The starting design was an antibody Fv directed at a copper chaperone from Methylophilaceae (the target sequence may cover just one domain). It sat against a largely helical face of the target, using all three heavy-chain CDRs and the third light-chain CDR. All the structures and binding effects here were computed, so however plausible they look, none is a measurement.

Target: MTTYKVEKISCMGCVNAITRVLQQGDATARVDADLTSKLIHVEASLSVEEVQQRLERAGYPAVLQA

Starting design: VH: EVQLVESGGGLVQPGGSLRLSCAASGFTSDIYEMHWVRQAPGKGLEWVASIFVRVGYTYYADSVKGRFTISADTSKNTAYLQMNSLRAEDTAVYYCARNDYDSDSGYAILYWGQGTLVTVSS VL: DIQMTQSPSSLSASVGDRVTITCRASQSIGNNLAWYQQKPGKAPKLLIYSASSLQSGVPSRFSGSRSGTDFTLTISSLQPEDFATYYCQQDNDTPDGPITFGQGTKVEIK

The predicted pose of the binder on its target:
């Protein structure tokens, strides 16, 4: 599980879009989000680079968090 | 004010083709899906196809896979459904529909057109 | 494929009645369920999203709930304009396509 800051998330619709985009690369991908902190927690077999690339293409640039 | 307007429906023989268009106006989101949902006379709603427009991911119901193609032209704010090898069971009202992912309703389909009738008959 | 089994297929009710309609998903979909109202000759209208969230402009007599894979739409006091067909819809079946509708429930005047 890896955590990313996604400044553009503002509602559950954004979380749904992110999940759908990541599931294109890994059908078992799961995303939990905190809309207040704008953090997402991703459980997937995708690399950090692949997650970031897919999310940037979809309009949700993601910054890896420690 | 937002609007979806379908066109291109009509009468066609089995084995024929039609292209449906869905013109969108007044929308501001660039992260959205377009859908085609059909309803045979007196029957329920049946999802047909979807496109996640920004990245071009497409999805099809099994009943139309290989025969129908959904596409979008963002420069014209228009989605299309190319329907080939039409069958009598494709007879339905075809709704264009849309969800904006930067809305509270998310993937739920908030916006619907008025529908266009496709009749497949000898 | 996720199947949505909606029940009943039709019901008769009077103005003022409490009406409940259920959908069961064949596997877990979390809260990824919406409810739609459709009147004859009209496009569907979104009522409820995320299982229980009321869409803007929809009267508060409509509510949605979830228990596991069972989802319920409730109309607390049926009004004349509520006689329509209602559909549930899920949007989480990635391998086989993203959307499945229930078969619909027609709510008729008793």
């Amino acid at each position: 599980m890896t955590t990313y800051k996604v400044e553009k998330i503002s509602c559950m619709g954004c979380v749904n879009a992110i999940t759908r985009v990541l599931q294109q690369g890994d059908a078992t991908a799961r995303v939990d989000a905190d809309l207040t902190s704008k953090l997402i927690h991703v459980e997937a077999s995708l690399s950090v680079e692949e997650v970031q690339q897919r999310l940037e293409r979809a309009g949700y640039p993601a910054v890896l968090q420690a | 004010e937002v609007q979806l307007v379908e066109s291109g429906g009509g009468l066609v023989q089995p084995g024929g083709s039609l292209r449906l268009s869905c013109a969108a106006s007044g929308f501001t989101s660039d992260i959205y899906e377009m859908h085609w949902v059909r309803q045979a006379p007196g029957k329920g709603l049946e999802w047909v196809a979807s496109i996640f427009v920004r990245v071009g991911y497409t999805y099809y119901a099994d009943s139309v896979k290989g025969r129908f193609t959904i596409s979008a032209d963002t420069s014209k704010n228009t989605a299309y459904l190319q329907m080939n090898s039409l069958r009598a069971e494709d007879t339905a009202v075809y709704y264009c529909a849309r969800n904006d992912y930067d809305s509270d309703s998310g993937y739920a389909i908030l916006y619907w057109g008025q529908g266009t009738l496709v009749t497949v008959s000898s | 494929d996720i199947q949505m089994t909606q029940s009943p297929s039709s019901l008769s009710a009077s103005v003022g009645d409490r009406v409940t309609i259920t959908c069961r998903a064949s596997q877990s979909i979390g809260n990824n369920l919406a409810w739609y109202q459709q009147k004859p000759g009209k496009a569907p209208k979104l009522l409820i999203y995320s299982a229980s969230s009321l869409q803007s402009g929809v009267p508060s007599r409509f509510s949605g709930s979830r228990s596991g894979t069972d989802f319920t739409l409730t109309i607390s006091s049926l009004q004349p304009e509520d006689f329509a067909t209602y559909y549930c819809q899920q949007d989480n079946d990635t391998p086989d396509g993203p959307i499945t509708f229930g078969q619909g429930t027609k709510v008729e005047i008793k």

Binder residues are marked HC (heavy chain) or LC (light chain) and numbered sequentially along each chain, rather than by an antibody scheme. Unmarked residues belong to the target.

At the outset, R20 formed salt bridges with HC E33 in CDR-H1 and LC D91 in CDR-L3. In CDR-H2, HC F52 lay against A17 and V21, HC Y57 and HC Y59 met Q24, and HC R54 and HC V55 covered the stretch from R57 to G59. HC I31 reached G59 and Y60. From CDR-H3, HC Y101 and HC Y107 lay around N16, while LC T94 hydrogen-bonded to Q23.

The first candidate combined HC V55D and LC D93N. The valine had rested against R57 and A58, and the aspartate had no lasting target contact. This pair was predicted to bind much more tightly and became the running best, so both mutations were carried forward. HC D55 hydrogen-bonded to Q24 while staying against R57, and LC N93 met R20, although some contacts elsewhere were lost, including the hydrogen bond from HC R54 to the R57 backbone. A carboxylate plausibly suited a spot between an amide and an arginine, but the two mutations' contributions could not be separated.

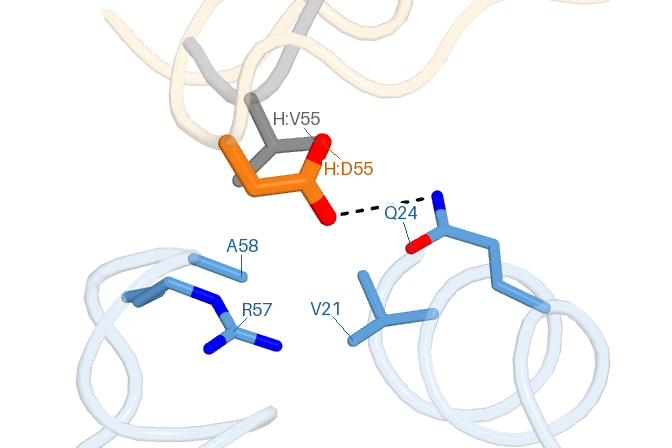
HC V55D near V21, Q24, R57 and A58, with the old side chain gray, the new one orange and target residues blue. Each close-up shows one of several predicted models, with close polar atoms joined by dashes; the discussion ignores those that don't recur across predictions.

Next came HC Y57N with LC D91Q. In the running best, the tyrosine lay against Q24 and the aspartate made a backbone hydrogen bond with R20. Predicted binding was much weaker, and the Fv could no longer be placed reliably on the target. Losing a broad ring or a negative charge near R20 could each have hurt, though neither mutation was tested alone.

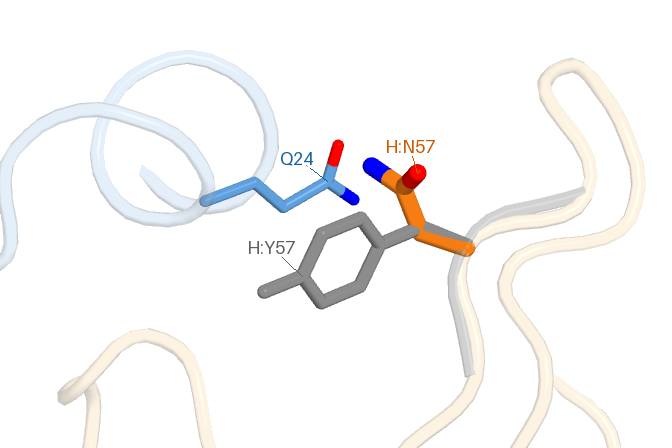
HC Y57N beside Q24, with the candidate overlaid on the earlier pose.

HC Y101N and HC Y107N replaced two CDR-H3 tyrosines together. HC Y101 had covered N16 and A17 and hydrogen-bonded to R20; HC Y107 had touched N16 and R20 and hydrogen-bonded to the N16 backbone. The candidate was predicted to bind far more weakly, with no dependable binding mode. Asparagine can hydrogen-bond, but it probably lacked the reach and flat surface to cover this part of the helix.

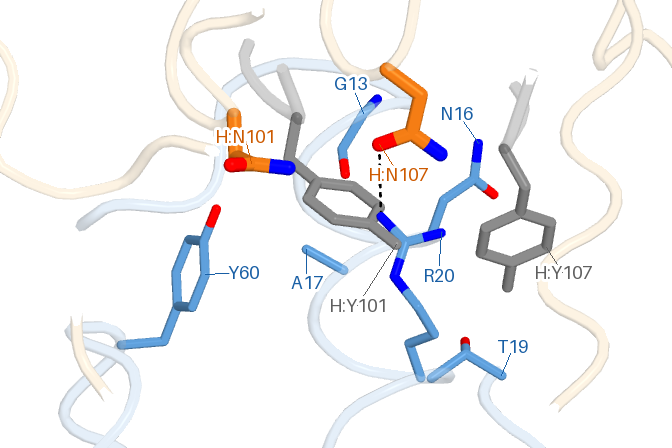
HC Y101N and HC Y107N with G13, N16, A17, T19, R20 and Y60.

Another candidate paired HC D55I with HC Y107D, changing the aspartate that met Q24 and R57 and the tyrosine beside N16 and R20. It was predicted to bind more weakly. HC I55 sat against R57 and A58, much as the original valine had, without the Q24 hydrogen bond. HC D107 hydrogen-bonded to N16 but no longer lay against R20. HC R54 regained its bond to the R57 backbone, while HC Y101 came away from N16. The missing Q24 bond and the missing ring were both reasonable suspects.

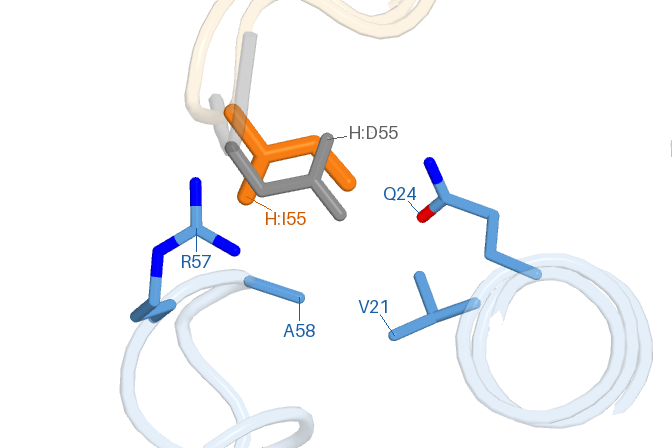
HC D55I among V21, Q24, R57 and A58.

HC F52L was tried alongside LC P98D. The phenylalanine had been nestled against R20 and V21, whereas the proline had no persistent contact in the running best. The prediction was for much weaker binding, and the docking became uncertain. Leucine is hydrophobic too, but may have been a poor substitute for a flat ring. Replacing the proline could also have changed the shape of CDR-L3.

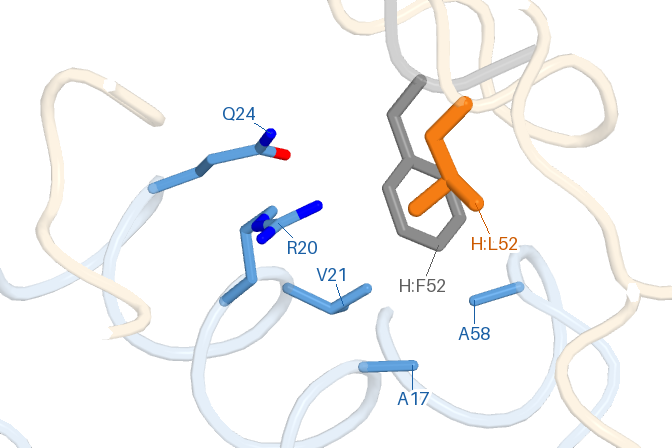
HC F52L with A17, R20, V21, Q24 and A58.

HC Y107D then appeared with HC E33F, altering both the tyrosine over N16 and R20 and the glutamate salt-bridged to R20. This combination was predicted to bind much more weakly and yielded no trustworthy complex. Since an earlier candidate with HC D107 had still docked, suspicion fell on HC F33, which put a bulky neutral ring where the arginine had found a countercharge.

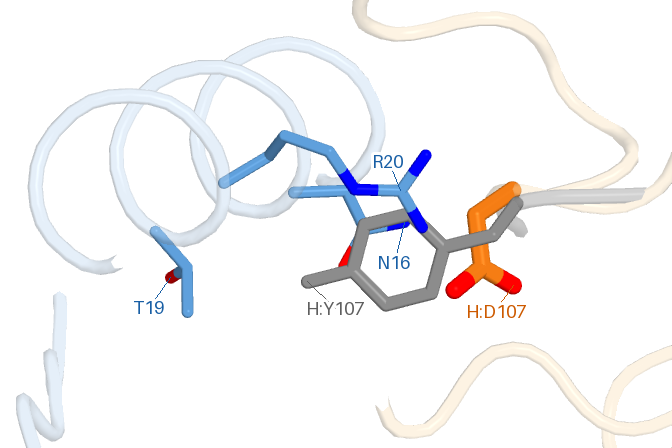
HC Y107D near N16, T19 and R20, superimposed on the earlier pose.

HC F52R, on its own, exchanged the ring against R20 and V21 for a long, positively charged side chain. Binding was predicted to be far weaker, and the model did not settle on a clear arrangement. An arginine here would presumably have sat badly on the nonpolar V21 while bringing a like charge close to R20.

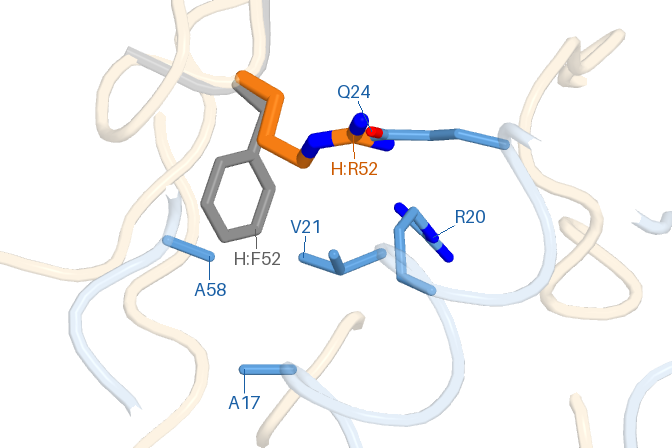
HC F52R overlaid on the earlier pose, with A17, R20, V21, Q24 and A58.

HC Y57F removed just the hydroxyl from the tyrosine that leaned on Q24. Predicted binding was essentially unchanged, and the running best stayed as it was. HC F57 leaned on Q24 in the same way, suggesting that the ring made the contact and the hydroxyl added little.

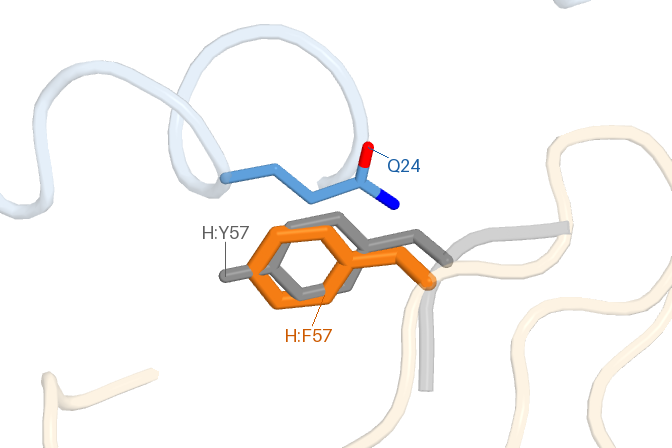
HC Y57F next to Q24.

HC E33D shortened the glutamate that lay against R20 and formed a salt bridge with it. The resulting Fv was predicted to bind much more weakly, and its position on the target was unresolved. Because the charge was retained, reach was the likely issue. Aspartate is only one methylene shorter, but that can matter when a salt bridge needs a particular distance and angle.

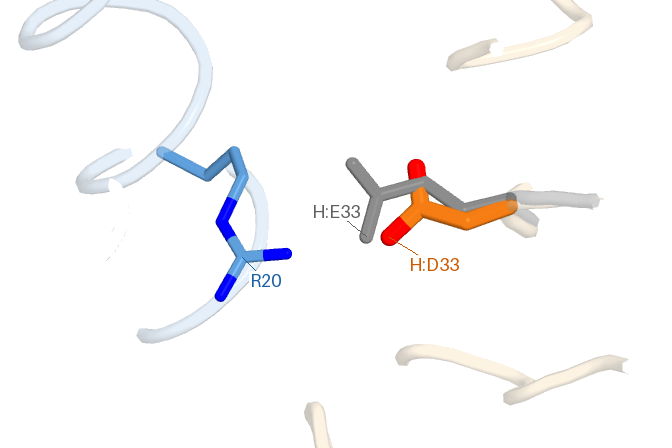
HC E33D and R20, with the candidate placed on the earlier pose.

With HC Y101S, a serine took the place of the tyrosine that covered N16 and A17 and hydrogen-bonded to R20. Much weaker binding was predicted, without a credible docked structure. This single mutation showed that the position mattered in its own right. Serine kept a hydroxyl, but probably could neither extend it to R20 nor fill the space over the helix.

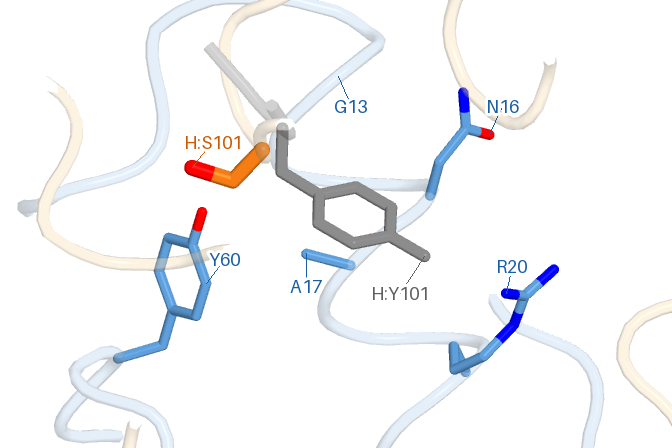
HC Y101S superimposed on the earlier pose, near G13, N16, A17, R20 and Y60.

HC E33I put a branched hydrocarbon in place of the acidic partner of R20. It was predicted to bind far more weakly, and no reliable placement emerged. Isoleucine offered nothing to balance the arginine's charge. Together with the aspartate and phenylalanine results, this suggested that the site needed both the charge and the length of glutamate.

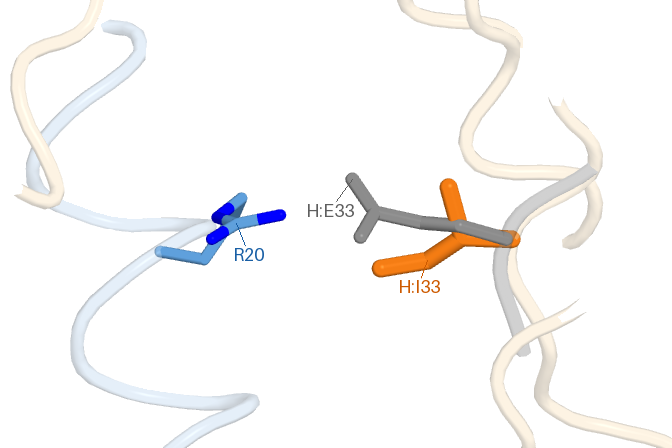
HC E33I beside R20, shown on the earlier pose.

HC F52W and HC Y57F changed two CDR-H2 aromatics, the first against R20 and V21 and the second against Q24. The pair was predicted to bind much more weakly, leaving the binding mode in doubt. HC Y57F alone had been neutral, so the tryptophan was the likely cause. Its larger ring system may not have fitted a space that suited phenylalanine.

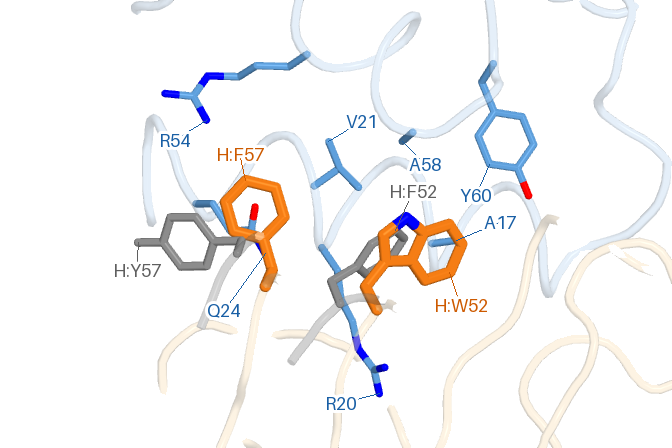
HC F52W and HC Y57F with target residues A17, R20, V21, Q24, R54, A58 and Y60.

HC D55I was also combined with LC N93L. The aspartate had engaged Q24 and R57, and the asparagine had rested on R20. Here the Fv was predicted to bind more weakly than the running best. HC I55 contacted V21, R57 and A58, while LC L93 only grazed R20 and Q23. HC F52 regained A17, but HC Y107 lost its bond to the N16 backbone. Both candidates carrying HC I55 had traded the Q24 hydrogen bond for nonpolar contact and fallen behind, which fitted a preference for aspartate, although each had a second mutation.

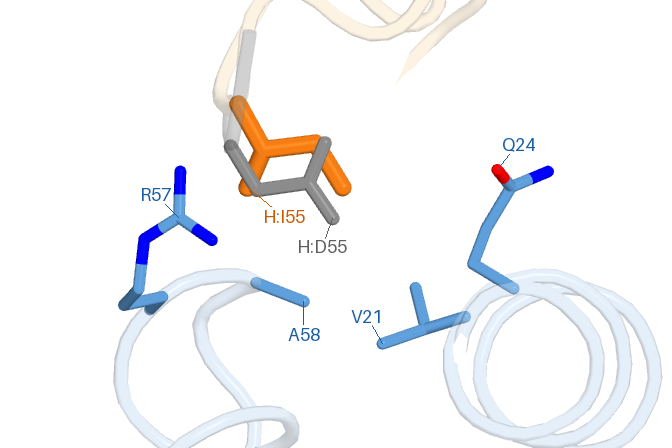
HC D55I with V21, Q24, R57 and A58 drawn around it.

In another pairing, HC I31Y accompanied LC N93L. The isoleucine had been touching Y60, and the asparagine R20. This candidate was predicted to bind much more weakly. The Fv shifted on the target, so that HC Y31 lay against T19 and R30 and hydrogen-bonded to T19 and the V31 backbone. LC L93 stayed by R20, but HC D55 lost its bond to Q24 and HC Y107 left N16. Since LC L93 had not moved the Fv before, the tyrosine may have been too large for the original site, and its new contacts apparently did not repay the losses.

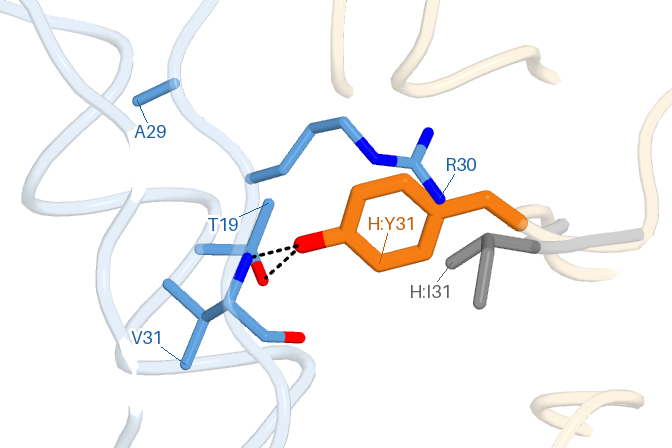
HC I31Y near T19, A29, R30 and V31, with the earlier binder overlaid on the new pose.

HC Y57Q and HC Y101H replaced the tyrosine against Q24 and the one that met N16, A17 and R20. Their predicted effect was much weaker binding, with no convincing orientation for the Fv. Histidine is aromatic but smaller and more polar than tyrosine, and glutamine has no ring at all. Either could have left its part of the helix poorly covered.

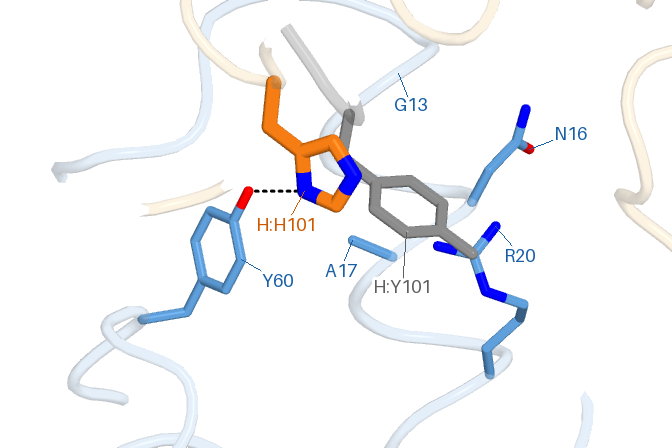
HC Y101H with G13, N16, A17, R20 and Y60.

LC P98R changed a CDR-L3 proline that had no consistent target contact in the running best. The candidate was predicted to bind more tightly and took over as the running best. LC R98 lay against R20 despite their like charges. HC F52 picked up A17 and HC Y59 hydrogen-bonded to Q24, while LC P95 lost A27. Arginines can stack when nearby acidic groups offset their charge, or removing the proline may have let the interface settle differently. The contacts did not clearly explain the gain.

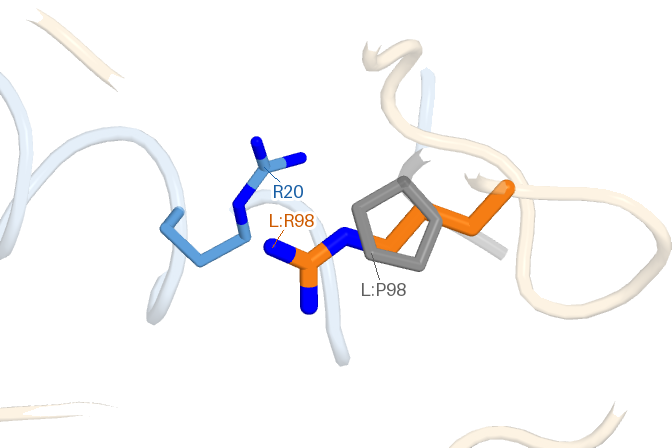
LC P98R beside R20.

On that background, HC Y57F was combined with LC D91A. The tyrosine lay against Q24, and the aspartate was now salt-bridged to R20. Tighter binding was predicted, and both mutations were kept. HC F57 stayed on Q24, while LC A91 had no stable target contact. LC R98 moved off R20, removing the close approach of like charges. HC Y59 came against R20, HC Y101 reached G13 and HC I31 reached G59. The earlier neutral result for HC Y57F pointed toward LC D91A, though that comparison came from a different background. Perhaps the smaller residue let the groups around R20 rearrange enough to outweigh the lost salt bridge.

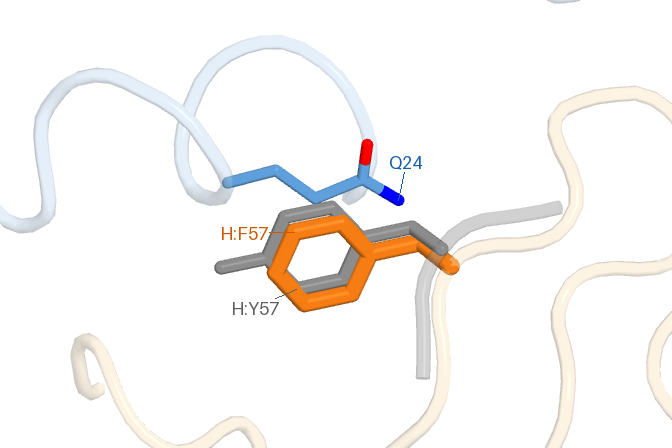
HC Y57F with Q24 alongside.

That candidate was the best overall, carrying HC V55D, HC Y57F, LC D91A, LC D93N and LC P98R. It had a confidently modelled interface and was predicted to bind much more tightly than the starting design.

Final design: VH: EVQLVESGGGLVQPGGSLRLSCAASGFTSDIYEMHWVRQAPGKGLEWVASIFVRDGFTYYADSVKGRFTISADTSKNTAYLQMNSLRAEDTAVYYCARNDYDSDSGYAILYWGQGTLVTVSS VL: DIQMTQSPSSLSASVGDRVTITCRASQSIGNNLAWYQQKPGKAPKLLIYSASSLQSGVPSRFSGSRSGTDFTLTISSLQPEDFATYYCQQANNTPDGRITFGQGTKVEIK

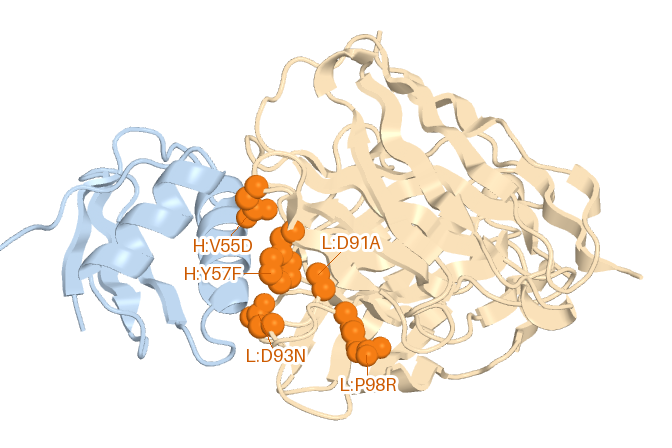
The final complex, with the target pale blue, the binder pale orange and side chains that differ from the start as orange spheres.

For this target, the predictions favored an interface built around R20 and its helix. The clearest preferences were glutamate at HC 33 to pair with R20, phenylalanine at HC 52 over A17 and V21, and tyrosine at HC 101 along G13, N16 and A17. Evidence from paired mutations also supported tyrosine at HC 107 beside N16 and R20, aspartate at HC 55 between Q24 and R57, and isoleucine rather than tyrosine at HC 31 near Y60. At HC 57, either tyrosine or phenylalanine served against Q24.

CDR-L3 had more room for change, with the favored design holding alanine at LC 91, asparagine at LC 93 and arginine at LC 98, and needing no light-chain salt bridge to R20. The changes the predictions argued against were shortening or neutralizing HC E33, altering the size or charge of HC F52, swapping the contacting tyrosines for small polar residues, and giving up the hydrogen bond from HC D55 to Q24 for hydrophobic contact.